Client: A phenylalanine sits amid the helical site on this target, a DUF721 domain-containing protein from Alphaproteobacteria. What should a minibinder put around it?

Target: MPLKNNCFNINSYNQASEIISICKKNNKVPILFIKYFLINGFGIHWLQELQRLLLTRFTSKNYKIYVDSKKNYGLFIDLVENQVSYIKVNANNETLKRLKQIAKLNKVLINPKFSIVDLSKTKNLQLKIEKNIK

Starting binder: MKNFEILEIFPLLNSGDDVLVGFVVRLPNGKELWALIRKKGDEYKLIHVKPYTEDAKRAMKAVIKALMEEYEALQ

Predicted complex (target, then binder):
């Protein structure tokens, strides 16, 4: 069963910051989803800089990070070490067992069944975010 | 003749003198590079490049100033 729509795709600090601000006003904690192409293309540094920027305005309790790592297991390890809450990963059953052990030790949940809201083409971010968290 | 073609731009931060932008560029040899570049004041720093090789780092550093100036002109 998918969880409620507190999960939003983000491509920038501005999107993340606005989502967190709106959710905070509504006593909700958003899950910020990062697509594979961003983190694979720009590296773990992109995530590290995003989190550094967010922590200038928010606390670590105001949001959670969810990243798609696909079959890139090196990236998976980097993500586990960088305080993400969730990782999507494509793996066969044997590999998945090993990845789950690593994730569990670091309090990371893999392959959650979230409904992900894509805000990339949305003009009224506030309305769409509020609609999805209520 | 430009030594690169900008294919995509992914700004992370643009706050006055502090700019952090991801680029996908194509070089004259046809190779595509992904680069994360930070500007602080007048200084440019290559934060990350993919592929993560010395050749890719050198190629991107050679064009980083022109790339960032073109980006700034588009703003």
């Amino acid at each position: 069963m998918p969880l409620k729509n507190n999960c939003f795709n983000i491509n920038s600090y501005n999107q993340a910051s606005e989502i967190i601000s709106i959710c905070k006003k509504n006593n909700k904690v958003p899950i910020l989803f990062i697509k594979y192409f961003l983190i694979n293309g720009f590296g773990i540094h992109w995530l590290q800089e995003l989190q550094r920027l967010l922590l200038t305005r928010f606390t670590s309790k105001n949001y959670k990070i969810y990243v798609d790592s696909k079959k890139n297991y090196g990236l998976f390890i980097d993500l586990v070490e960088n305080q993400v809450s969730y990782i999507k990963v494509n793996a066969n059953n044997e590999t998945l067992k090993r990845l789950k052990q690593i994730a569990k030790l670091n309090k990371v949940l893999i392959n959650p069944k979230f409904s992900i809201v894509d805000l990339s083409k949305t003009k009224n971010l506030q309305l769409k975010i509020e609609k999805n968290i209520k | 003749m430009k030594n690169f073609e900008i294919l995509e731009i992914f700004p992370l931060l643009n706050s006055g003198d502090d700019v952090l932008v991801g680029f996908v560029v194509r070089l004259p040899n046809g190779k595509e590079l992904w680069a994360l570049i930070r500007k602080k004041g007048d200084e440019y720093k290559l934060i990350h490049v993919k592929p993560y090789t010395e050749d890719a780092k050198r190629a991107m550093k050679a064009v980083i100033k022109a790339l960032m100036e073109e980006y700034e002109a588009l703003q």

Consultant: The binder's strands initially surround that residue, target Phe42, with Phe10, Trp34, Leu36 and His48. Every structure and outcome here is computed, with nothing measured in a lab.

Client: Quick check on leucine 13 to valine, phenylalanine 23 to leucine, leucine 36 to tyrosine and lysine 50 to asparagine: gain, loss, or wash?

Consultant: A large predicted loss. Binder Leu36 originally meets target Phe42, His45 and Trp46, where tyrosine might be crowded, but the variant has no reliable placement and no swap is isolated.

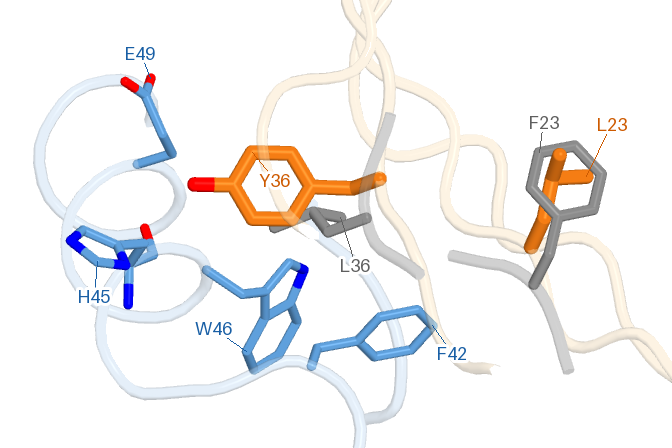
Leucine 36 to tyrosine and phenylalanine 23 to leucine, old side chains gray and new orange, with target Phe42, His45 and Trp46 in blue. In every panel, a dashed line is a polar contact in that particular model; only those that persist from model to model count as bonds in the text.

Client: Is binding gained or reduced with phenylalanine 23 to histidine?

Consultant: Reduced, in the prediction. Both rings only graze target Phe42, so the more polar histidine may disturb the binder's own packing.

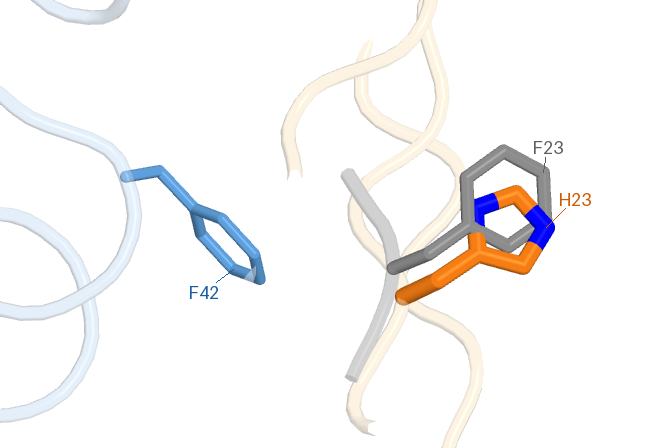
Phenylalanine 23 to histidine, with target Phe42.

Client: Which way does affinity move with methionine 68 to isoleucine?

Consultant: Upward, as modelled, making this the working design. Neither helix residue holds a target contact, but binder Leu12 gains a backbone hydrogen bond with target Tyr13, suggesting an indirect effect.

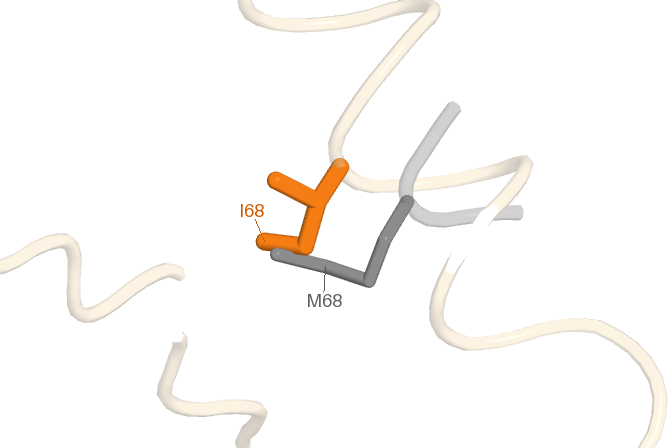
Methionine 68 to isoleucine, with no target residue nearby.

Client: Would you expect valine 24 to lysine to help engagement?

Consultant: No, it is expected to hinder it. Neither residue steadily touches the target; perhaps lysine suits the strand less well.

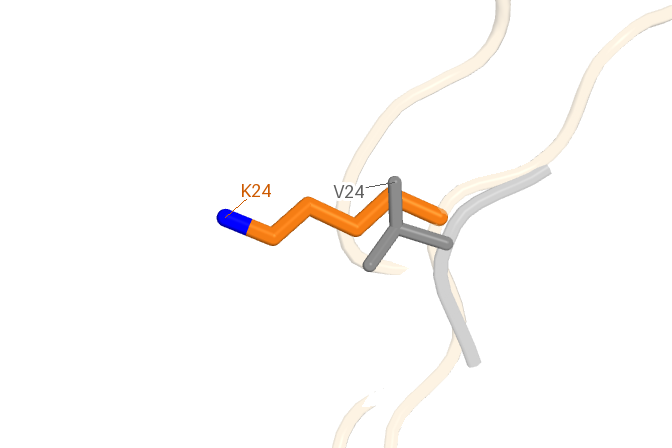
Valine 24 to lysine, with no target residue nearby.

Client: Glycine 22 to valine, tryptophan 34 to glutamine, alanine 35 to leucine and histidine 48 to glutamine: gain, loss, or wash?

Consultant: A large computed loss, with no dependable binding arrangement. Two rings that cover target Phe42 disappear, which may contribute.

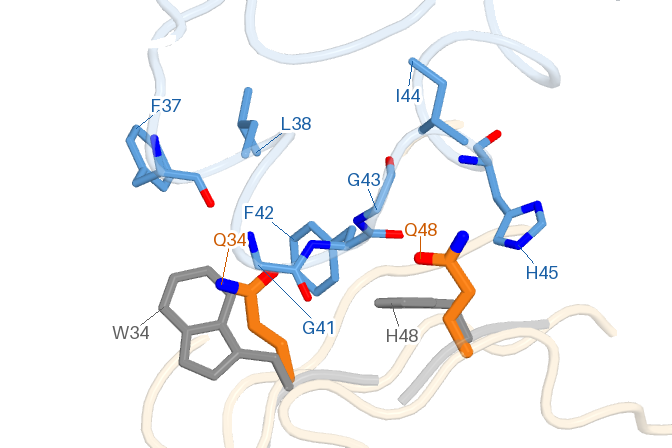
Histidine 48 to glutamine and tryptophan 34 to glutamine, overlaid on the earlier pose, with target Phe37, Phe42 and His45.

Client: Is binding gained or reduced with glycine 22 to serine?

Consultant: Predicted binding is reduced. Serine presses against target Phe42, which glycine only brushes, and other contacts appear too, so the contacts don't explain the decline.

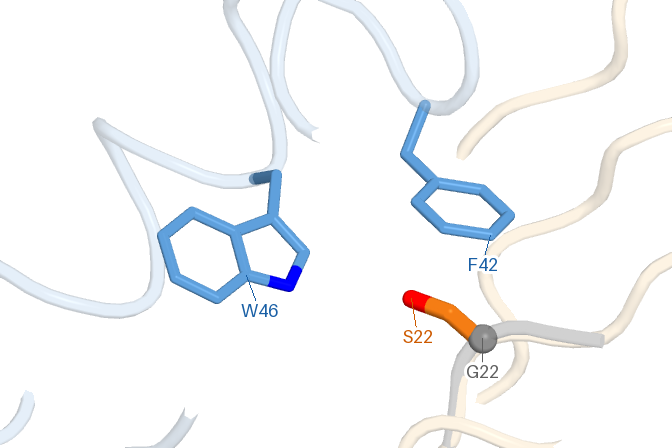
Glycine 22 to serine, with target Phe42 and Trp46.

Client: Where does affinity go with phenylalanine 10 to asparagine, proline 11 to valine, alanine 35 to isoleucine and isoleucine 47 to leucine?

Consultant: Sharply downward, by prediction. Beforehand, binder Phe10 meets target Phe37 and Phe42, and binder Ile47 meets target His45. The variant cannot be placed reliably, leaving the cause open.

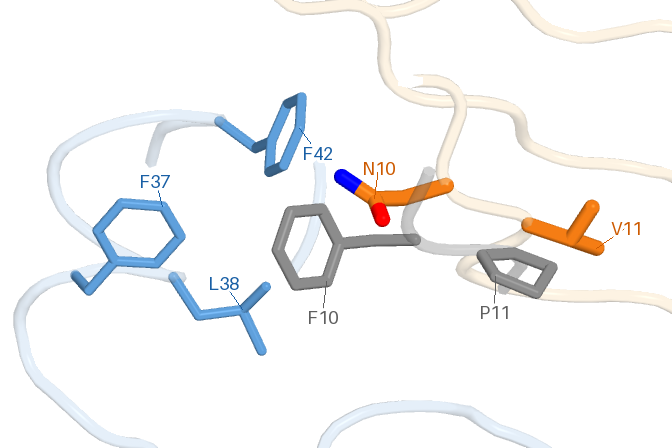
Phenylalanine 10 to asparagine and proline 11 to valine, with target Phe37 and Phe42.

Client: Should alanine 35 to tryptophan help engagement?

Consultant: No, it is predicted to hinder it. Despite its bulk, tryptophan still only skims target Phe42. Binder His48 gains a hydrogen bond to target Gly41's backbone, apparently insufficient compensation.

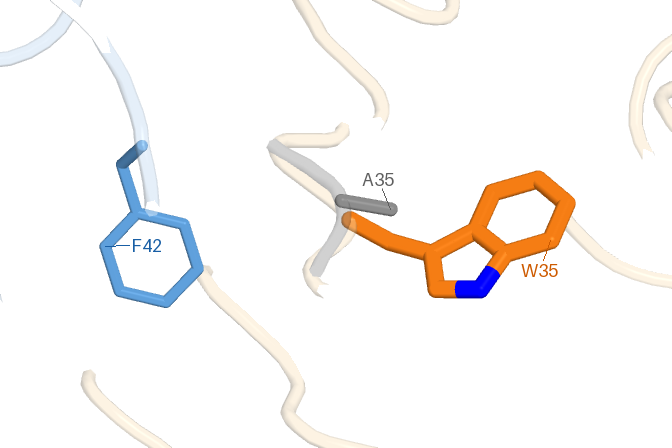
Alanine 35 to tryptophan, with target Phe42.

Client: Gain, loss, or wash for leucine 12 to isoleucine, asparagine 14 to arginine, glycine 22 to alanine and tryptophan 34 to phenylalanine?

Consultant: A large predicted loss, without a trustworthy docking. Binder Leu12 nestles among target Tyr13, Trp46, Leu50 and Leu53, where different branching might fit poorly, though any of these swaps could matter.

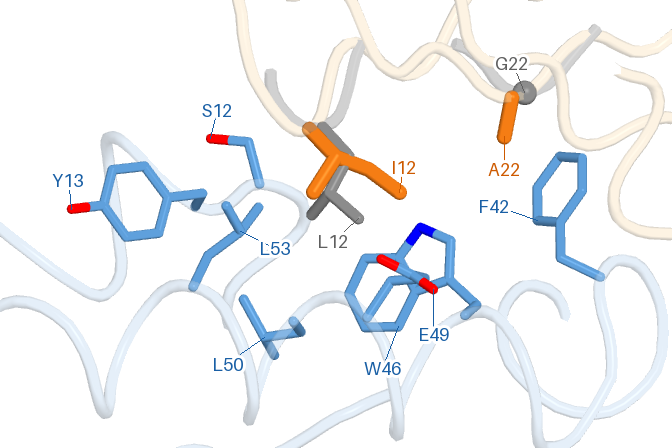
Leucine 12 to isoleucine and glycine 22 to alanine, with target Tyr13, Phe42, Trp46 and Leu50.

Client: Is binding gained or reduced with histidine 48 to valine?

Consultant: Greatly reduced in the model, which finds no convincing placement. Histidine lies against target Phe42, Gly43 and His45, a surface that short, branched valine probably cannot cover.

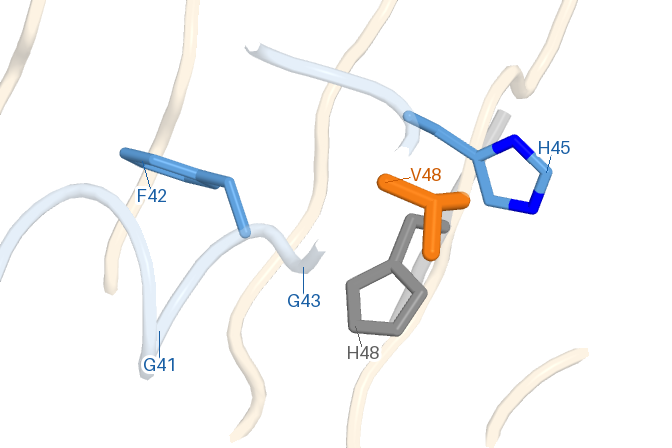
Histidine 48 to valine, with target Phe42, Gly43 and His45.

Client: Which way does affinity move with leucine 13 to tyrosine?

Consultant: Strongly upward, as predicted, and the working design takes it. The ring keeps leucine's contact with target Leu53 and also reaches the target's Tyr13, plausibly burying more nonpolar surface.

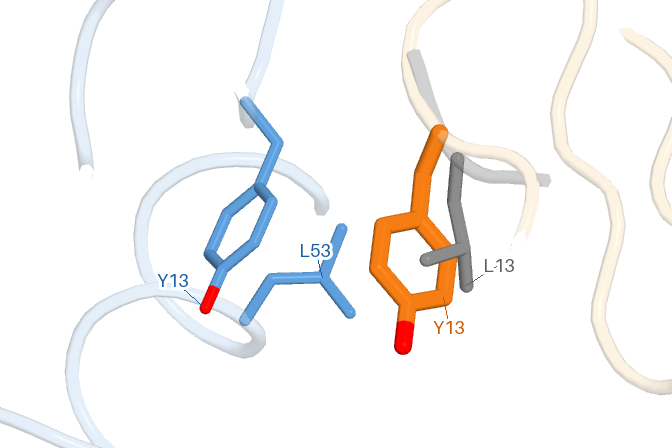
Leucine 13 to tyrosine, with target Tyr13 and Leu53.

Client: Would you expect help from proline 11 to leucine, tyrosine 13 to methionine, valine 25 to leucine and isoleucine 64 to alanine?

Consultant: No, predicted engagement falls steeply. Methionine keeps tyrosine's partners, and binder Asp18 gains a salt bridge with target Arg52. However, binder Leu12 loses target Ser12 and Leu50, and binder Leu36 loses target His45, which may matter more.

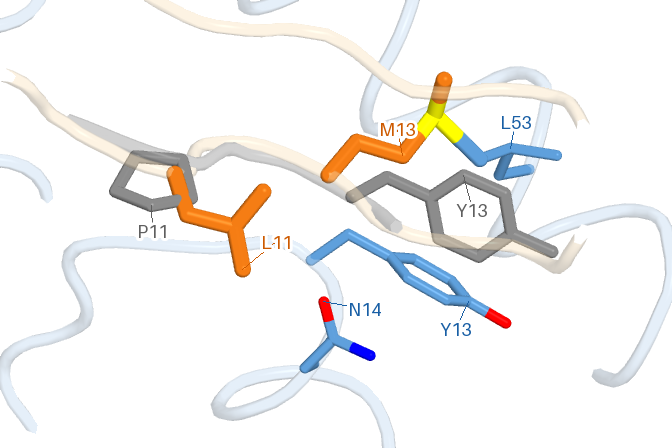
Tyrosine 13 to methionine and proline 11 to leucine, with target Tyr13, Asn14 and Leu53.

Client: Phenylalanine 10 to asparagine with leucine 20 to valine: gain, loss, or wash?

Consultant: A computed gain, so both join the working design. Asparagine keeps target Phe42 but loses Phe37. Valine withdraws from target Glu49 while binder Leu12 and Ile47 settle against it. That rearrangement may help, but neither swap earns sole credit.

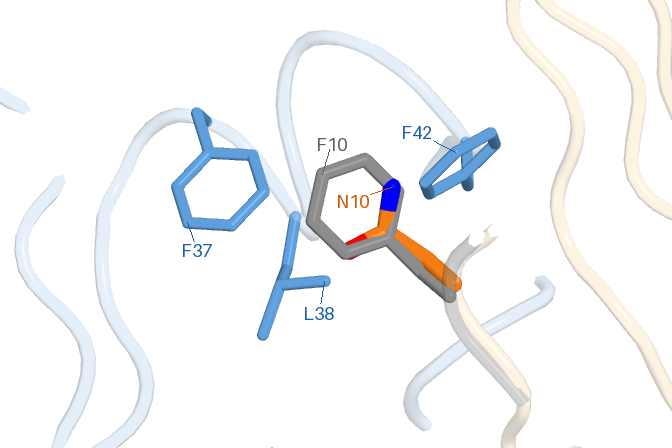
Phenylalanine 10 to asparagine, with target Phe37 and Phe42.

Client: Is binding gained or reduced with histidine 48 to glutamine alone?

Consultant: Greatly reduced, by prediction. Glutamine preserves histidine's hydrogen bond to target His45 but loses Phe42 and Gly43, suggesting that the ring's packing matters.

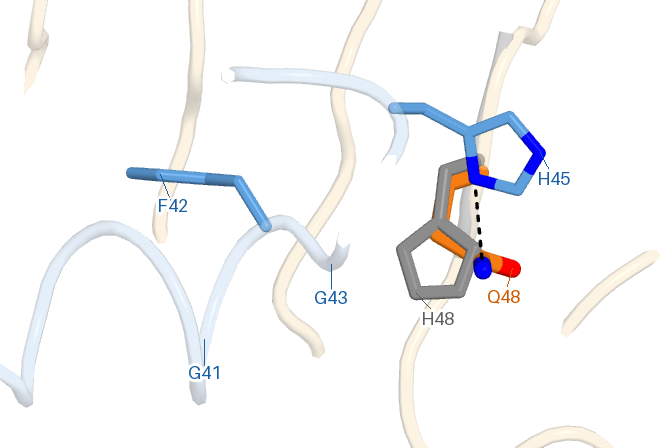
Histidine 48 to glutamine, with target Phe42, Gly43 and His45.

Client: Where does affinity go with leucine 36 to isoleucine?

Consultant: Far downward, as modelled. Isoleucine keeps target His45 and Trp46 and adds Phe42, but binder His48 loses target Phe42 and Gly43, and binder Ile47 loses target His45. Branching nearer the backbone may displace the neighboring strand.

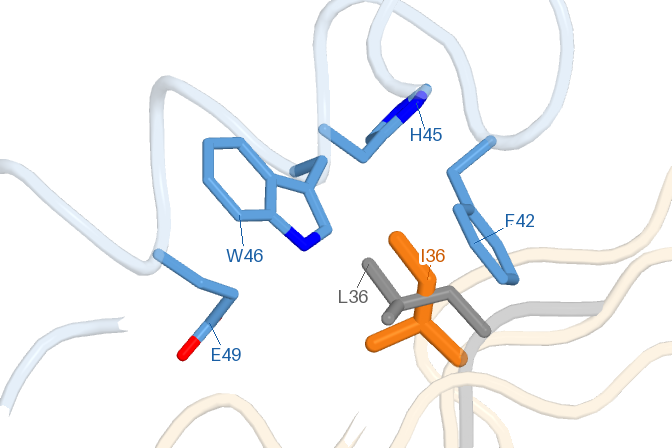
Leucine 36 to isoleucine, with target Phe42, His45 and Trp46.

Client: Should leucine 12 to alanine, tyrosine 13 to serine, arginine 38 to histidine and lysine 50 to isoleucine help?

Consultant: No, expected engagement is far poorer, with no credible placement. Smaller side chains probably sacrifice packing on target Trp46, Leu50 and Leu53, and isoleucine cannot reproduce lysine's hydrogen bonds to target Asn40.

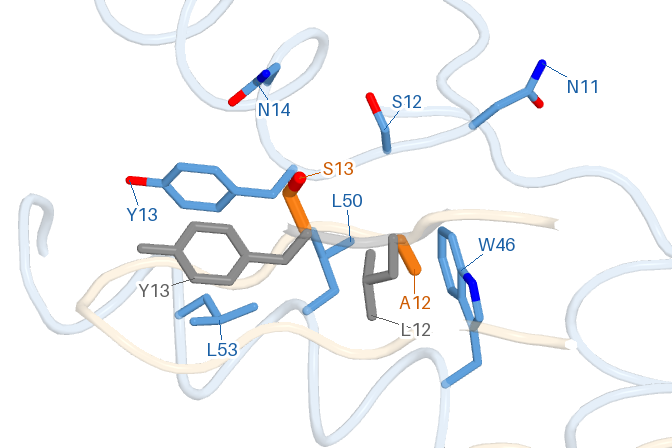
Leucine 12 to alanine and tyrosine 13 to serine, overlaid on the earlier pose, with target Tyr13, Trp46 and Leu53.

Client: Tyrosine 52 to asparagine: gain, loss, or wash?

Consultant: A predicted wash. This binder loop position has no lasting target contact either way, and the working design keeps tyrosine.

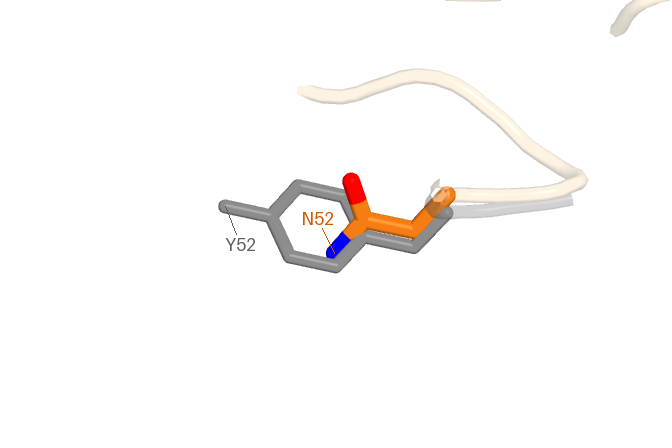
Tyrosine 52 to asparagine, with no target residue nearby.

Client: Is binding gained or reduced with phenylalanine 4 to valine, asparagine 10 to phenylalanine, isoleucine 47 to leucine and lysine 61 to glutamate?

Consultant: Gained, in the prediction, and all are kept. Binder Phe10 recovers target Phe37, Leu47 adds a backbone hydrogen bond to target His45, and binder Arg38 regains its salt bridge with target Glu49. Binder positions 4 and 61 make no steady target contact, and individual contributions remain unresolved.

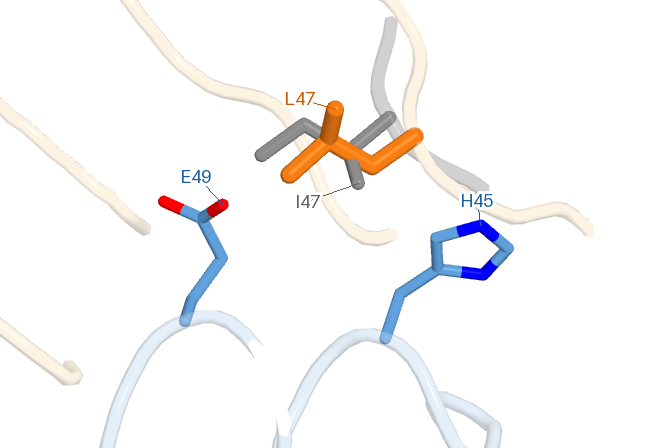
Isoleucine 47 to leucine, with target His45 and Glu49.

Client: Which design comes out best overall?

Consultant: That last variant, with a confidently modelled interface and far better predicted binding than the start: MKNVEILEIFPLYNSGDDVVVGFVVRLPNGKELWALIRKKGDEYKLLHVKPYTEDAKRAMEAVIKALIEEYEALQ

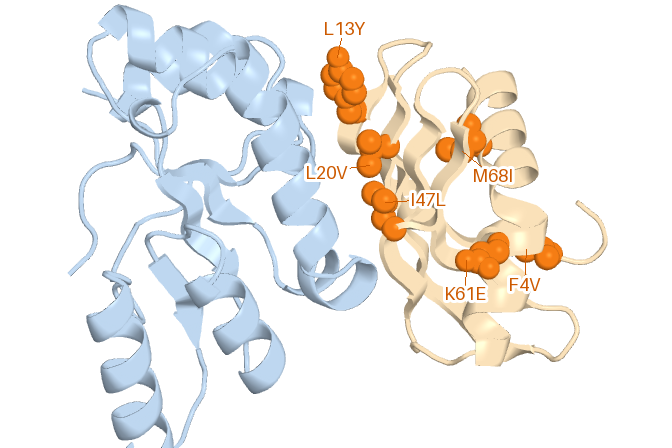
The final complex, target pale blue and binder pale orange, with side chains that differ from the start as orange spheres.

Client: So what does this target want?

Consultant: The predictions favor surrounding target Phe42 with binder Trp34, Leu36 and His48, the last two supported by single swaps. They favor leucine at binder position 12, against target Trp46 and Leu50, and tyrosine at 13, spanning target Tyr13 and Leu53. Binder position 10 accepts phenylalanine or asparagine, depending on accompanying swaps, and isoleucine at 68 seems to help indirectly. The best model also pairs binder Arg38 with target Glu49 and binder Lys50 with target Asn40, though neither is tested alone.

They disfavor valine or glutamine in place of the binder's His48, isoleucine at 36, and serine at 22, histidine at 23, lysine at 24 or tryptophan at 35, strand positions that start with little target contact yet prove sensitive.